Recognition of a DUF2508 protein by an antibody Fv

The target is a DUF2508 domain-containing protein from Peptostreptococcaceae. Its site combines a helical face, where leucines and tyrosines lie among charged residues, with a loop near the C-terminus.

Target sequence: MTYINFFKKEIDEEDQLINELRNAYSDLKSAESFFQSVKDPDLVDYAVFRLEAAKSRYSYFLKKAKESGVKSKSVYSL

Starting Fv: VH: QVQLQQSGAELMKPGASVKISCKSTGYTFTDYYMEWIKQRPGHGLEWIGEIDPEDGKTNYNEKFKGKATFTADTSSNTAYMQLSSLTFEDSAVYYCARLEDLYVLEIIDYWGQGTSVTVSS VL: DIVMTQSPSSLSASLGGRVTITCKASQDIDGDLGWYQHRPGKGPRLLIHYTFILDPGIPSRFSGGGSGRDYSFNISNLEPEDIATYYCLQTYSKYTFGGGTKLEIK

Backbone model:
């Protein structure tokens, strides 16, 4: 018997939204790191647009999590 | 519209106890931790601790263990902080604030207006 | 505990001007830093989380940056409503505030 089966119903819905938020946060960290490390002038515009897109995606999923009533005290570890 | 409404100012004597309330509206009270923060002139802001309103579990800053006690009433969507054995160092403005904790990220996003506690002889 | 060293403790600037406030952490906090505006008689207001993400409704003349231990906060085109005390907050491990910066307009 696995721990996952106990939480599966409620957690599948919250997991999907939390996973999207986690992925958006990871992408944001990656875009920020690239922006801070870019030295080639020809890549600066790309780095800026990538970072702005990542911010927009992150902000969208954060707003969606707040609107959907996702519990902020999830028991899942990273 | 998220709002945290705190109880009014308190004038207290040393050795007494005081209980500050923080009423939540505009969101599901039990879905978020409630934080408590102390603001004393010259000492900035200090985190006192937090409560999970869903089950009443608390986490205190070691500095404030024995001084602060948190409770929550889910029927009124109100969090409480009690300060015991008041001294002049407890004179401060106290805030409640909501914590958004989404596994990888913690955001204190909404604050109450503050409750002034003055301890004087 | 992570110590946040905020500078300056106070500053004066002109309307329409630009100010910079800094926070230095005692260890790497991986960008887990917010900026708050505190006007007298009100609760603090979240401006920025995760170093540079503006909270909804916050004007773009507010901005943040930095990484590791070193973080900055800027206000451009200063307006009278910007008179406040500003705080950084790290959320990497527990919660530690900077000492605050009181902004005045001369």
């Amino acid at each position: 018997m696995t721990y996952i089966n106990f939480f599966k119903k409620e957690i599948d819905e919250e997991d999907q939204l939390i996973n999207e938020l986690r992925n958006a946060y990871s992408d944001l960290k990656s875009a920020e790191s690239f922006f801070q490390s870019v030295k080639d002038p020809d890549l600066v515009d790309y780095a800026v647009f990538r970072l702005e897109a990542a911010k927009s995606r992150y902000s969208y999923f954060l707003k969606k999590a707040k609107e959907s009533g996702v519990k902020s005290k999830s028991v899942y570890s990273l | 519209q998220v709002q945290l409404q705190q109880s009014g100012a308190e004038l207290m004597k040393p050795g007494a106890s005081v209980k500050i309330s923080c009423k939540s509206t505009g969101y599901t009270f039990t879905d978020y931790y409630m934080e408590w923060i102390k603001q004393r002139p010259g000492h900035g802001l200090e985190w006192i601790g937090e409560i999970d309103p869903e089950d009443g579990k608390t986490n205190y800053n070691e500095k404030f263990k024995g001084k602060a006690t948190f409770t929550a009433d889910t029927s009124s969507n109100t969090a409480y902080m009690q300060l015991s054995s008041l001294t002049f160092e407890d004179s401060a403005v106290y805030y409640c604030a909501r914590l958004e904790d989404l596994y990888v990220l913690e955001i204190i996003d909404y604050w109450g207006q503050g409750t002034s506690v003055t301890v004087s002889s | 505990d992570i110590v946040m060293t905020q500078s300056p403790s106070s500053l004066s600037a002109s309307l329409g001007g630009r100010v910079t406030i800094t926070c230095k952490a005692s260890q790497d906090i991986d960008g887990d830093l917010g900026w708050y505006q505190h006007r007298p008689g009100k609760g603090p207001r979240l401006l920025i989380h995760y170093t540079f993400i503006l909270d909804p409704g916050i004007p773009s003349r507010f901005s943040g940056g930095g990484s590791g231990r070193d973080y900055s906060f800027n206000i451009s085109n200063l307006e009278p409503e910007d008179i406040a005390t500003y705080y950084c907050l790290q959320t990497y491990s527990k919660y530690t505030f900077g000492g605050g910066t009181k902004l005045e307009i001369k």

Numbering is sequential along each chain. Antibody residues are marked VH or VL, and unmarked residues belong to the target. Initially, CDR-H3 and CDR-L2 cover the helical face around Tyr25 and Tyr58, while the VH loops meet Lys71, Ser72 and Lys73. All structures and outcomes here are computed, with nothing measured in the laboratory. Each variant is compared with the baseline, the best design up to that point.

1. VH Asp31→Glu, VH Glu100→Lys and VL Ile53→Thr together are predicted to be strongly deleterious. In the baseline, VH Asp31 contacts Lys71 and Ser72, VH Glu100 lies against Lys66, and VL Ile53 covers Leu28, Lys55 and Tyr58. The variant cannot be placed reliably on the target. Charge repulsion and lost nonpolar surface are plausible but inseparable causes.

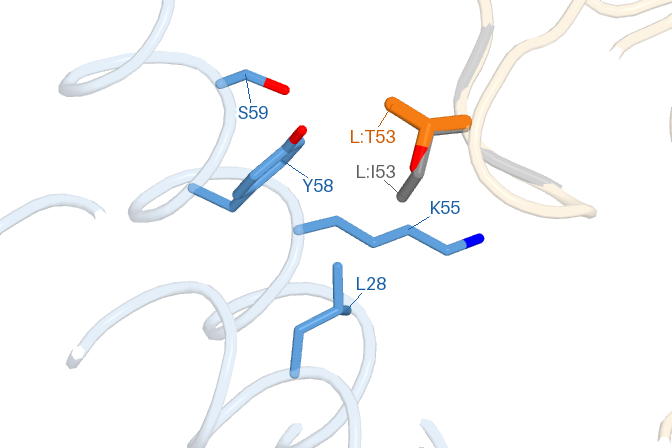
VL Ile53→Thr, overlaid on the baseline pose near Leu28, Lys55 and Tyr58, with the old side chain gray, the new orange and target residues blue. Dashes in these pictures mark polar contacts in a single prediction; the discussion ignores those that don't recur across predictions.

2. VH Asp31→Arg, VH Asp101→Gly and VH Leu105→Ile are expected to enhance affinity. In CDR-H1, VH Arg31 keeps the backbone hydrogen bond with Ser72 and adds a bond to the Gly69 backbone. In CDR-H3, VH Gly101 replaces packing against Ser72 with main-chain hydrogen bonds to Ser72 and Lys73, perhaps because glycine permits a closer approach. VH Ile105 retains Tyr25 and Tyr58 and also reaches Leu21. All three substitutions enter the baseline.

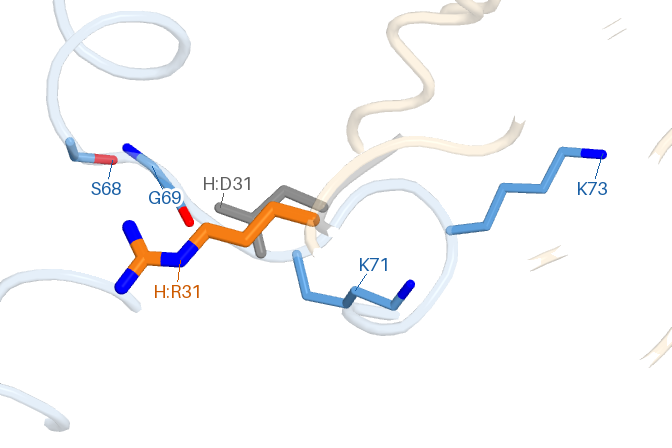
VH Asp31→Arg beside Gly69, Lys71 and Lys73.

3. For VH Glu100→Lys alone, the predicted effect is strongly negative. The CDR-H3 glutamate rests against Lys66, whereas the lysine variant finds no dependable binding mode. Bringing two positive charges together is the likely cause, and could also account for the first variant's result.

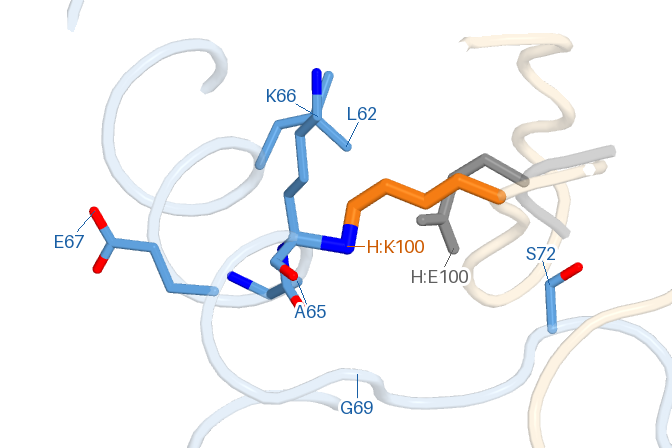
VH Glu100→Lys near Leu62, Ala65 and Lys66.

4. With VH Asp52→Glu, VH Tyr103→Ala and VH Ile107→Leu, the modelled interface deteriorates. The longer acid in CDR-H2 preserves the salt bridge to Lys71. In CDR-H3, VH Ala103 still meets Arg22 but gives up Tyr25, and VH Leu107 only grazes Leu62, against which the isoleucine packs. Thinner coverage of the helical face probably explains the decline.

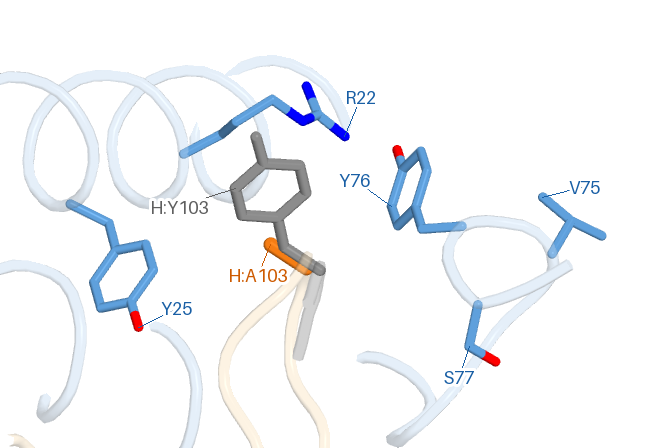
VH Tyr103→Ala with Arg22 and Tyr25.

5. The reversion VH Arg31→Asp is predicted to be deleterious. The backbone bond to Ser72 survives, but the Gly69 contacts disappear, as do the salt bridges from VH Glu50 to Lys73 and VH Asp52 to Lys71. This isolates a contribution from the arginine, whose reach may help position the target loop.

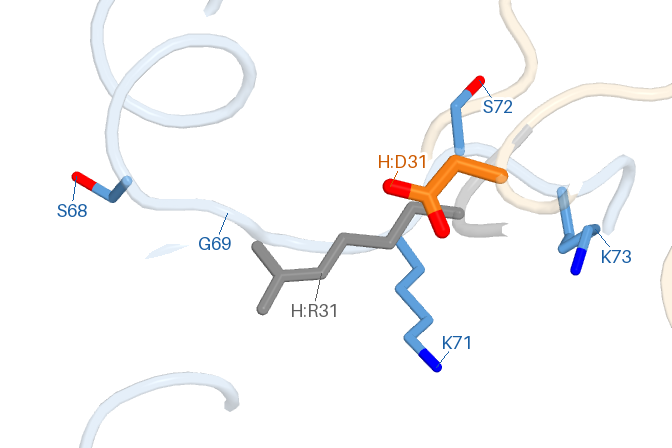
VH Arg31→Asp alongside Gly69, Lys71 and Ser72.

6. VL Phe52→Asn is expected to reduce affinity sharply. The CDR-L2 ring lies across Leu28, Glu32 and Lys55, while asparagine merely brushes the latter two, and the Fv shifts on the target. A small amide seems unable to replace a broad nonpolar surface, which can pack against both leucine and the carbon stems of charged residues.

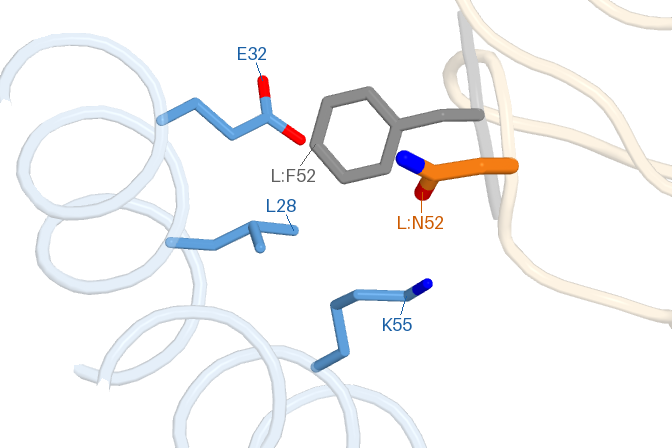
VL Phe52→Asn facing Leu28, Glu32 and Lys55.

7. Combining VH Tyr103→Leu, VH Ile105→Leu and VL Ile53→Thr has a large negative predicted effect. The original residues cover a helical patch that includes Leu21, Arg22, Tyr25, Leu28 and Tyr58, and no credible complex emerges without them. The starting design accommodates VH Leu105, so suspicion falls more on the lost ring and the polar threonine.

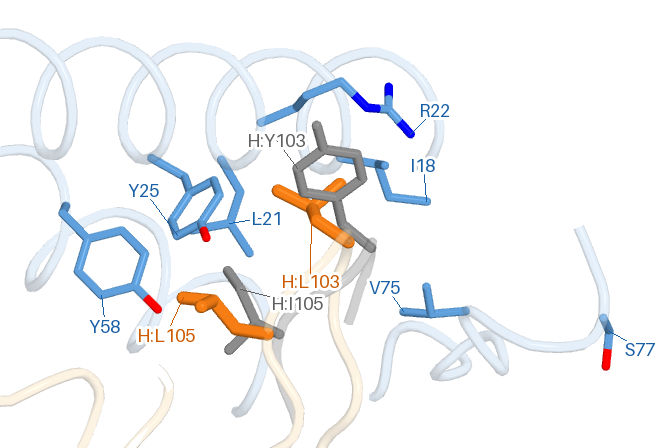
VH Tyr103→Leu and VH Ile105→Leu among Leu21, Arg22, Tyr25 and Tyr58.

8. VH Glu106→Tyr is predicted to be beneficial. The CDR-H3 glutamate scarcely reaches Lys73, whereas tyrosine settles against Ser74 and Val75. VH Tyr33 also gains contact with Ser74 and framework VH Trp47 with Tyr76, although the salt bridge from VH Glu50 to Lys73 is lost. An aromatic ring appears to suit this uncharged stretch of the loop better than an acid does. The substitution joins the baseline.

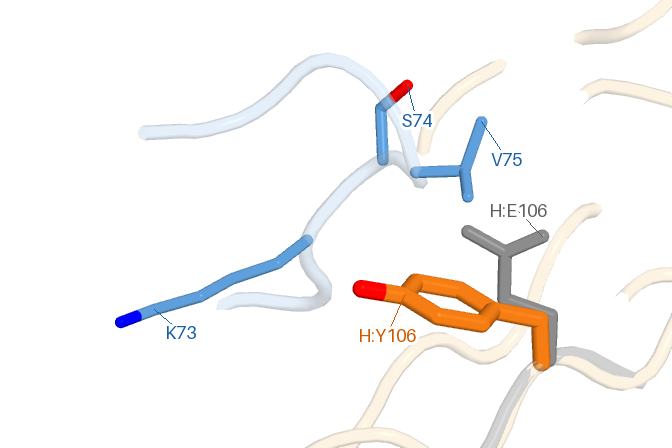
VH Glu106→Tyr next to Lys73, Ser74 and Val75.

9. VH Leu102→Phe is predicted to be neutral. Both side chains contact Ala65, Lys66 and Val70 from CDR-H3. The ring adds Ser72, and VH Glu100 forms a salt bridge with Lys66, without a clear net gain. The site apparently tolerates a larger hydrophobic group, but the baseline keeps leucine.

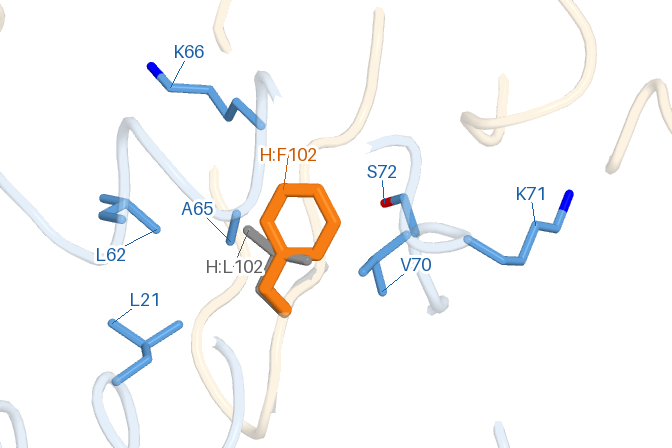
VH Leu102→Phe with Ala65, Lys66, Val70 and Ser72.

10. For VH Leu102→Gln, the predicted effect is negative. Glutamine leaves Ala65, Lys66 and Val70 for Leu21, and a new hydrogen bond from VH Tyr32 to the Lys66 backbone does not compensate. Taken with the phenylalanine result, this suggests that nonpolar character matters more here than exact shape.

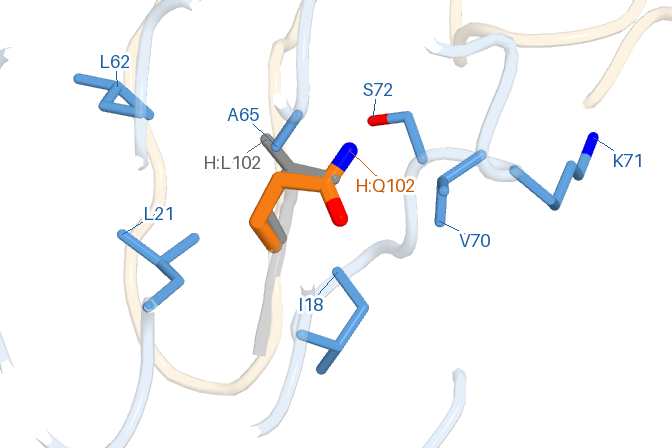
VH Leu102→Gln near Leu21, Ala65 and Val70.

11. VH Glu50→Asn is expected to reduce affinity greatly. Either residue hydrogen-bonds to Ser74 from CDR-H2, so the contacts do not explain the result. Removing a negative charge near a lysine-rich loop is one possible cause.

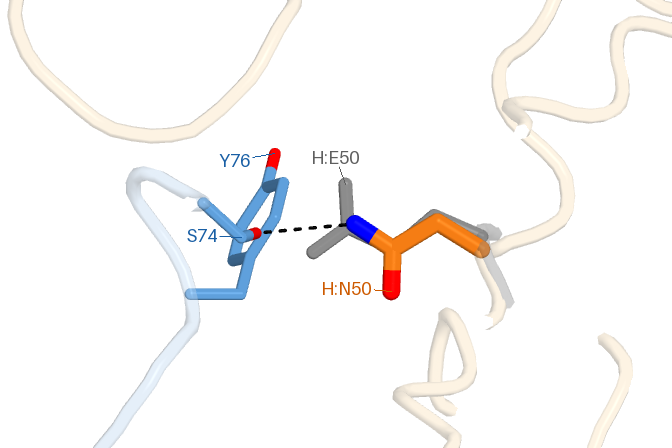
VH Glu50→Asn beside Ser74 and Tyr76.

12. VH Tyr103→His, VL Asp30→Pro and VL Lys94→Phe are jointly predicted to be deleterious. Histidine keeps Arg22 but exchanges Tyr25 for Ile18 and Lys73, while proline in CDR-L1 forfeits the salt bridge to Lys29. In CDR-L3, phenylalanine retains Tyr76 and picks up Val75, which VL Tyr95 relinquishes. The losses on the helical face may outweigh the new packing.

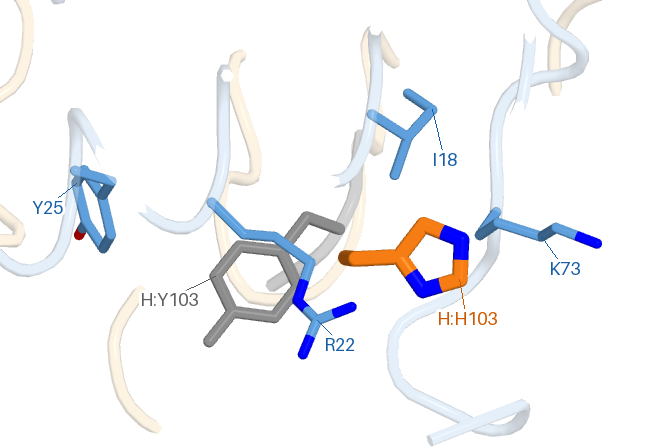
VH Tyr103→His among Ile18, Arg22, Tyr25 and Lys73.

13. With VH Leu102→Phe, VH Tyr106→Asp and VL Tyr95→Phe, the modelled interface deteriorates markedly. VH Phe102 leaves Lys66 and extends to Ile18, Leu21 and Leu62. VH Asp106 keeps Val75 but loses Ser74, and VL Phe95 trades Val75 packing for a backbone hydrogen bond to Tyr76. Since VH Phe102 is neutral alone, the return of an acid at VH position 106 is a reasonable suspect, though the VL substitution may contribute.

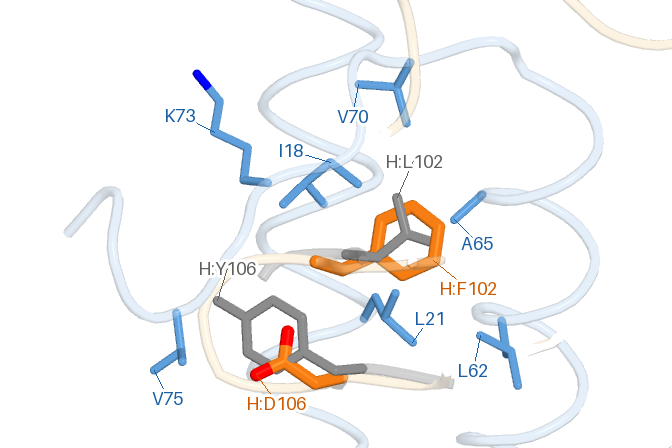
VH Leu102→Phe and VH Tyr106→Asp with Leu21, Leu62, Val70 and Val75.

14. The predicted effect of VH Tyr33→Met, VH Glu54→Lys and VL Tyr50→Trp is strongly negative. Neither new VH residue holds a stable contact, so packing against Lys73 and Ser74 and a salt bridge to Lys71 vanish. The Fv repositions, with VL Trp50 meeting Leu21, Leu62, Ala65 and Lys66 instead of Tyr25, Leu28 and Lys29. Charge reversal and altered ring packing could both be responsible.

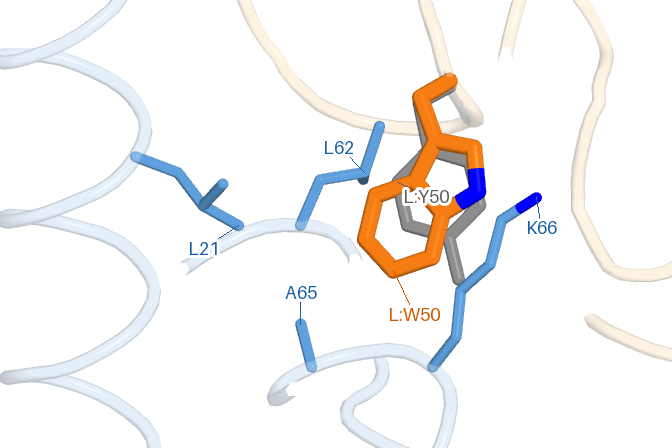
VL Tyr50→Trp near Leu21, Leu62, Ala65 and Lys66, with the baseline Fv overlaid on the variant's pose.

15. VH Gly101→Arg, VL Asp32→Glu and VL Phe52→Asn are expected to reduce affinity substantially. The binding mode changes, and VH Arg101 loses the glycine's bonds to Ser72 and Lys73. VL Glu32 pairs with Lys66 in place of a hydrogen bond to Tyr25, and VL Asn52 leaves the Leu28 patch for a backbone bond to Arg22. The asparagine is already damaging alone, so the roles of the other two remain uncertain.

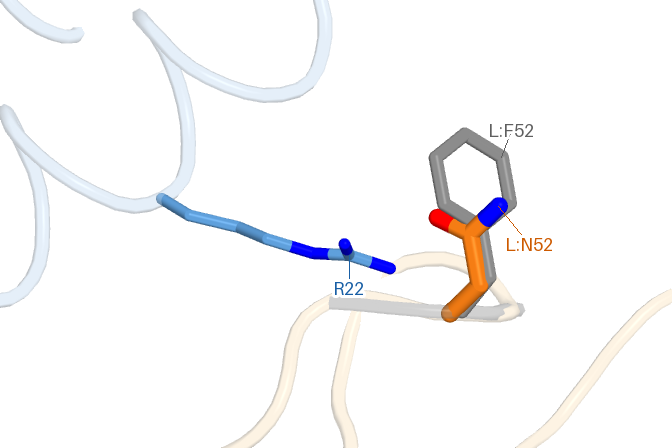
VL Phe52→Asn beside Arg22, with the baseline Fv superimposed on the variant's pose.

The best design is variant 8, which carries VH Asp31→Arg, VH Asp101→Gly, VH Leu105→Ile and VH Glu106→Tyr. It is predicted to be far better than the starting Fv, although its interface is modelled with only moderate confidence.

Final Fv: VH: QVQLQQSGAELMKPGASVKISCKSTGYTFTRYYMEWIKQRPGHGLEWIGEIDPEDGKTNYNEKFKGKATFTADTSSNTAYMQLSSLTFEDSAVYYCARLEGLYVIYIIDYWGQGTSVTVSS VL: DIVMTQSPSSLSASLGGRVTITCKASQDIDGDLGWYQHRPGKGPRLLIHYTFILDPGIPSRFSGGGSGRDYSFNISNLEPEDIATYYCLQTYSKYTFGGGTKLEIK

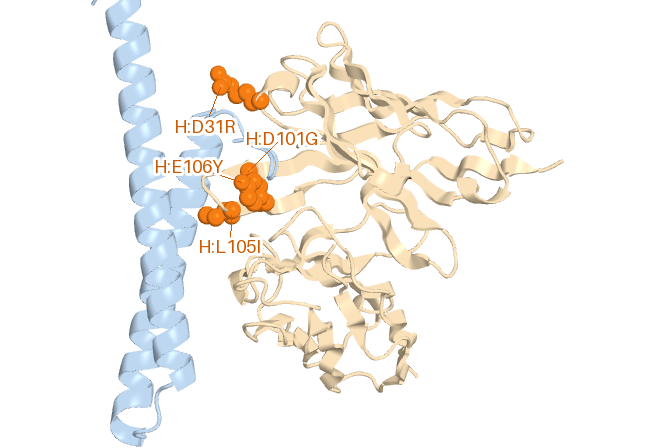
The final complex, with the target pale blue, the Fv pale orange and side chains that differ from the start as orange spheres.

On the helical face, the predictions favor broad nonpolar coverage, most clearly from VL Phe52 and from leucine or phenylalanine at VH position 102. VH Tyr103, VH Ile105, VL Tyr50 and VL Ile53 fit this pattern, though their support comes from combined substitutions. Along the target loop, the predictions favor a long hydrogen-bond donor, VH Arg31, and an aromatic ring, VH Tyr106, with VH Gly101 plausibly allowing the backbones to pair. They also favor keeping the acids VH Glu50 near Ser74 and VH Glu100 near Lys66. They argue against a positive charge facing Lys66, polar amides on the nonpolar patches, and an acid beside Val75.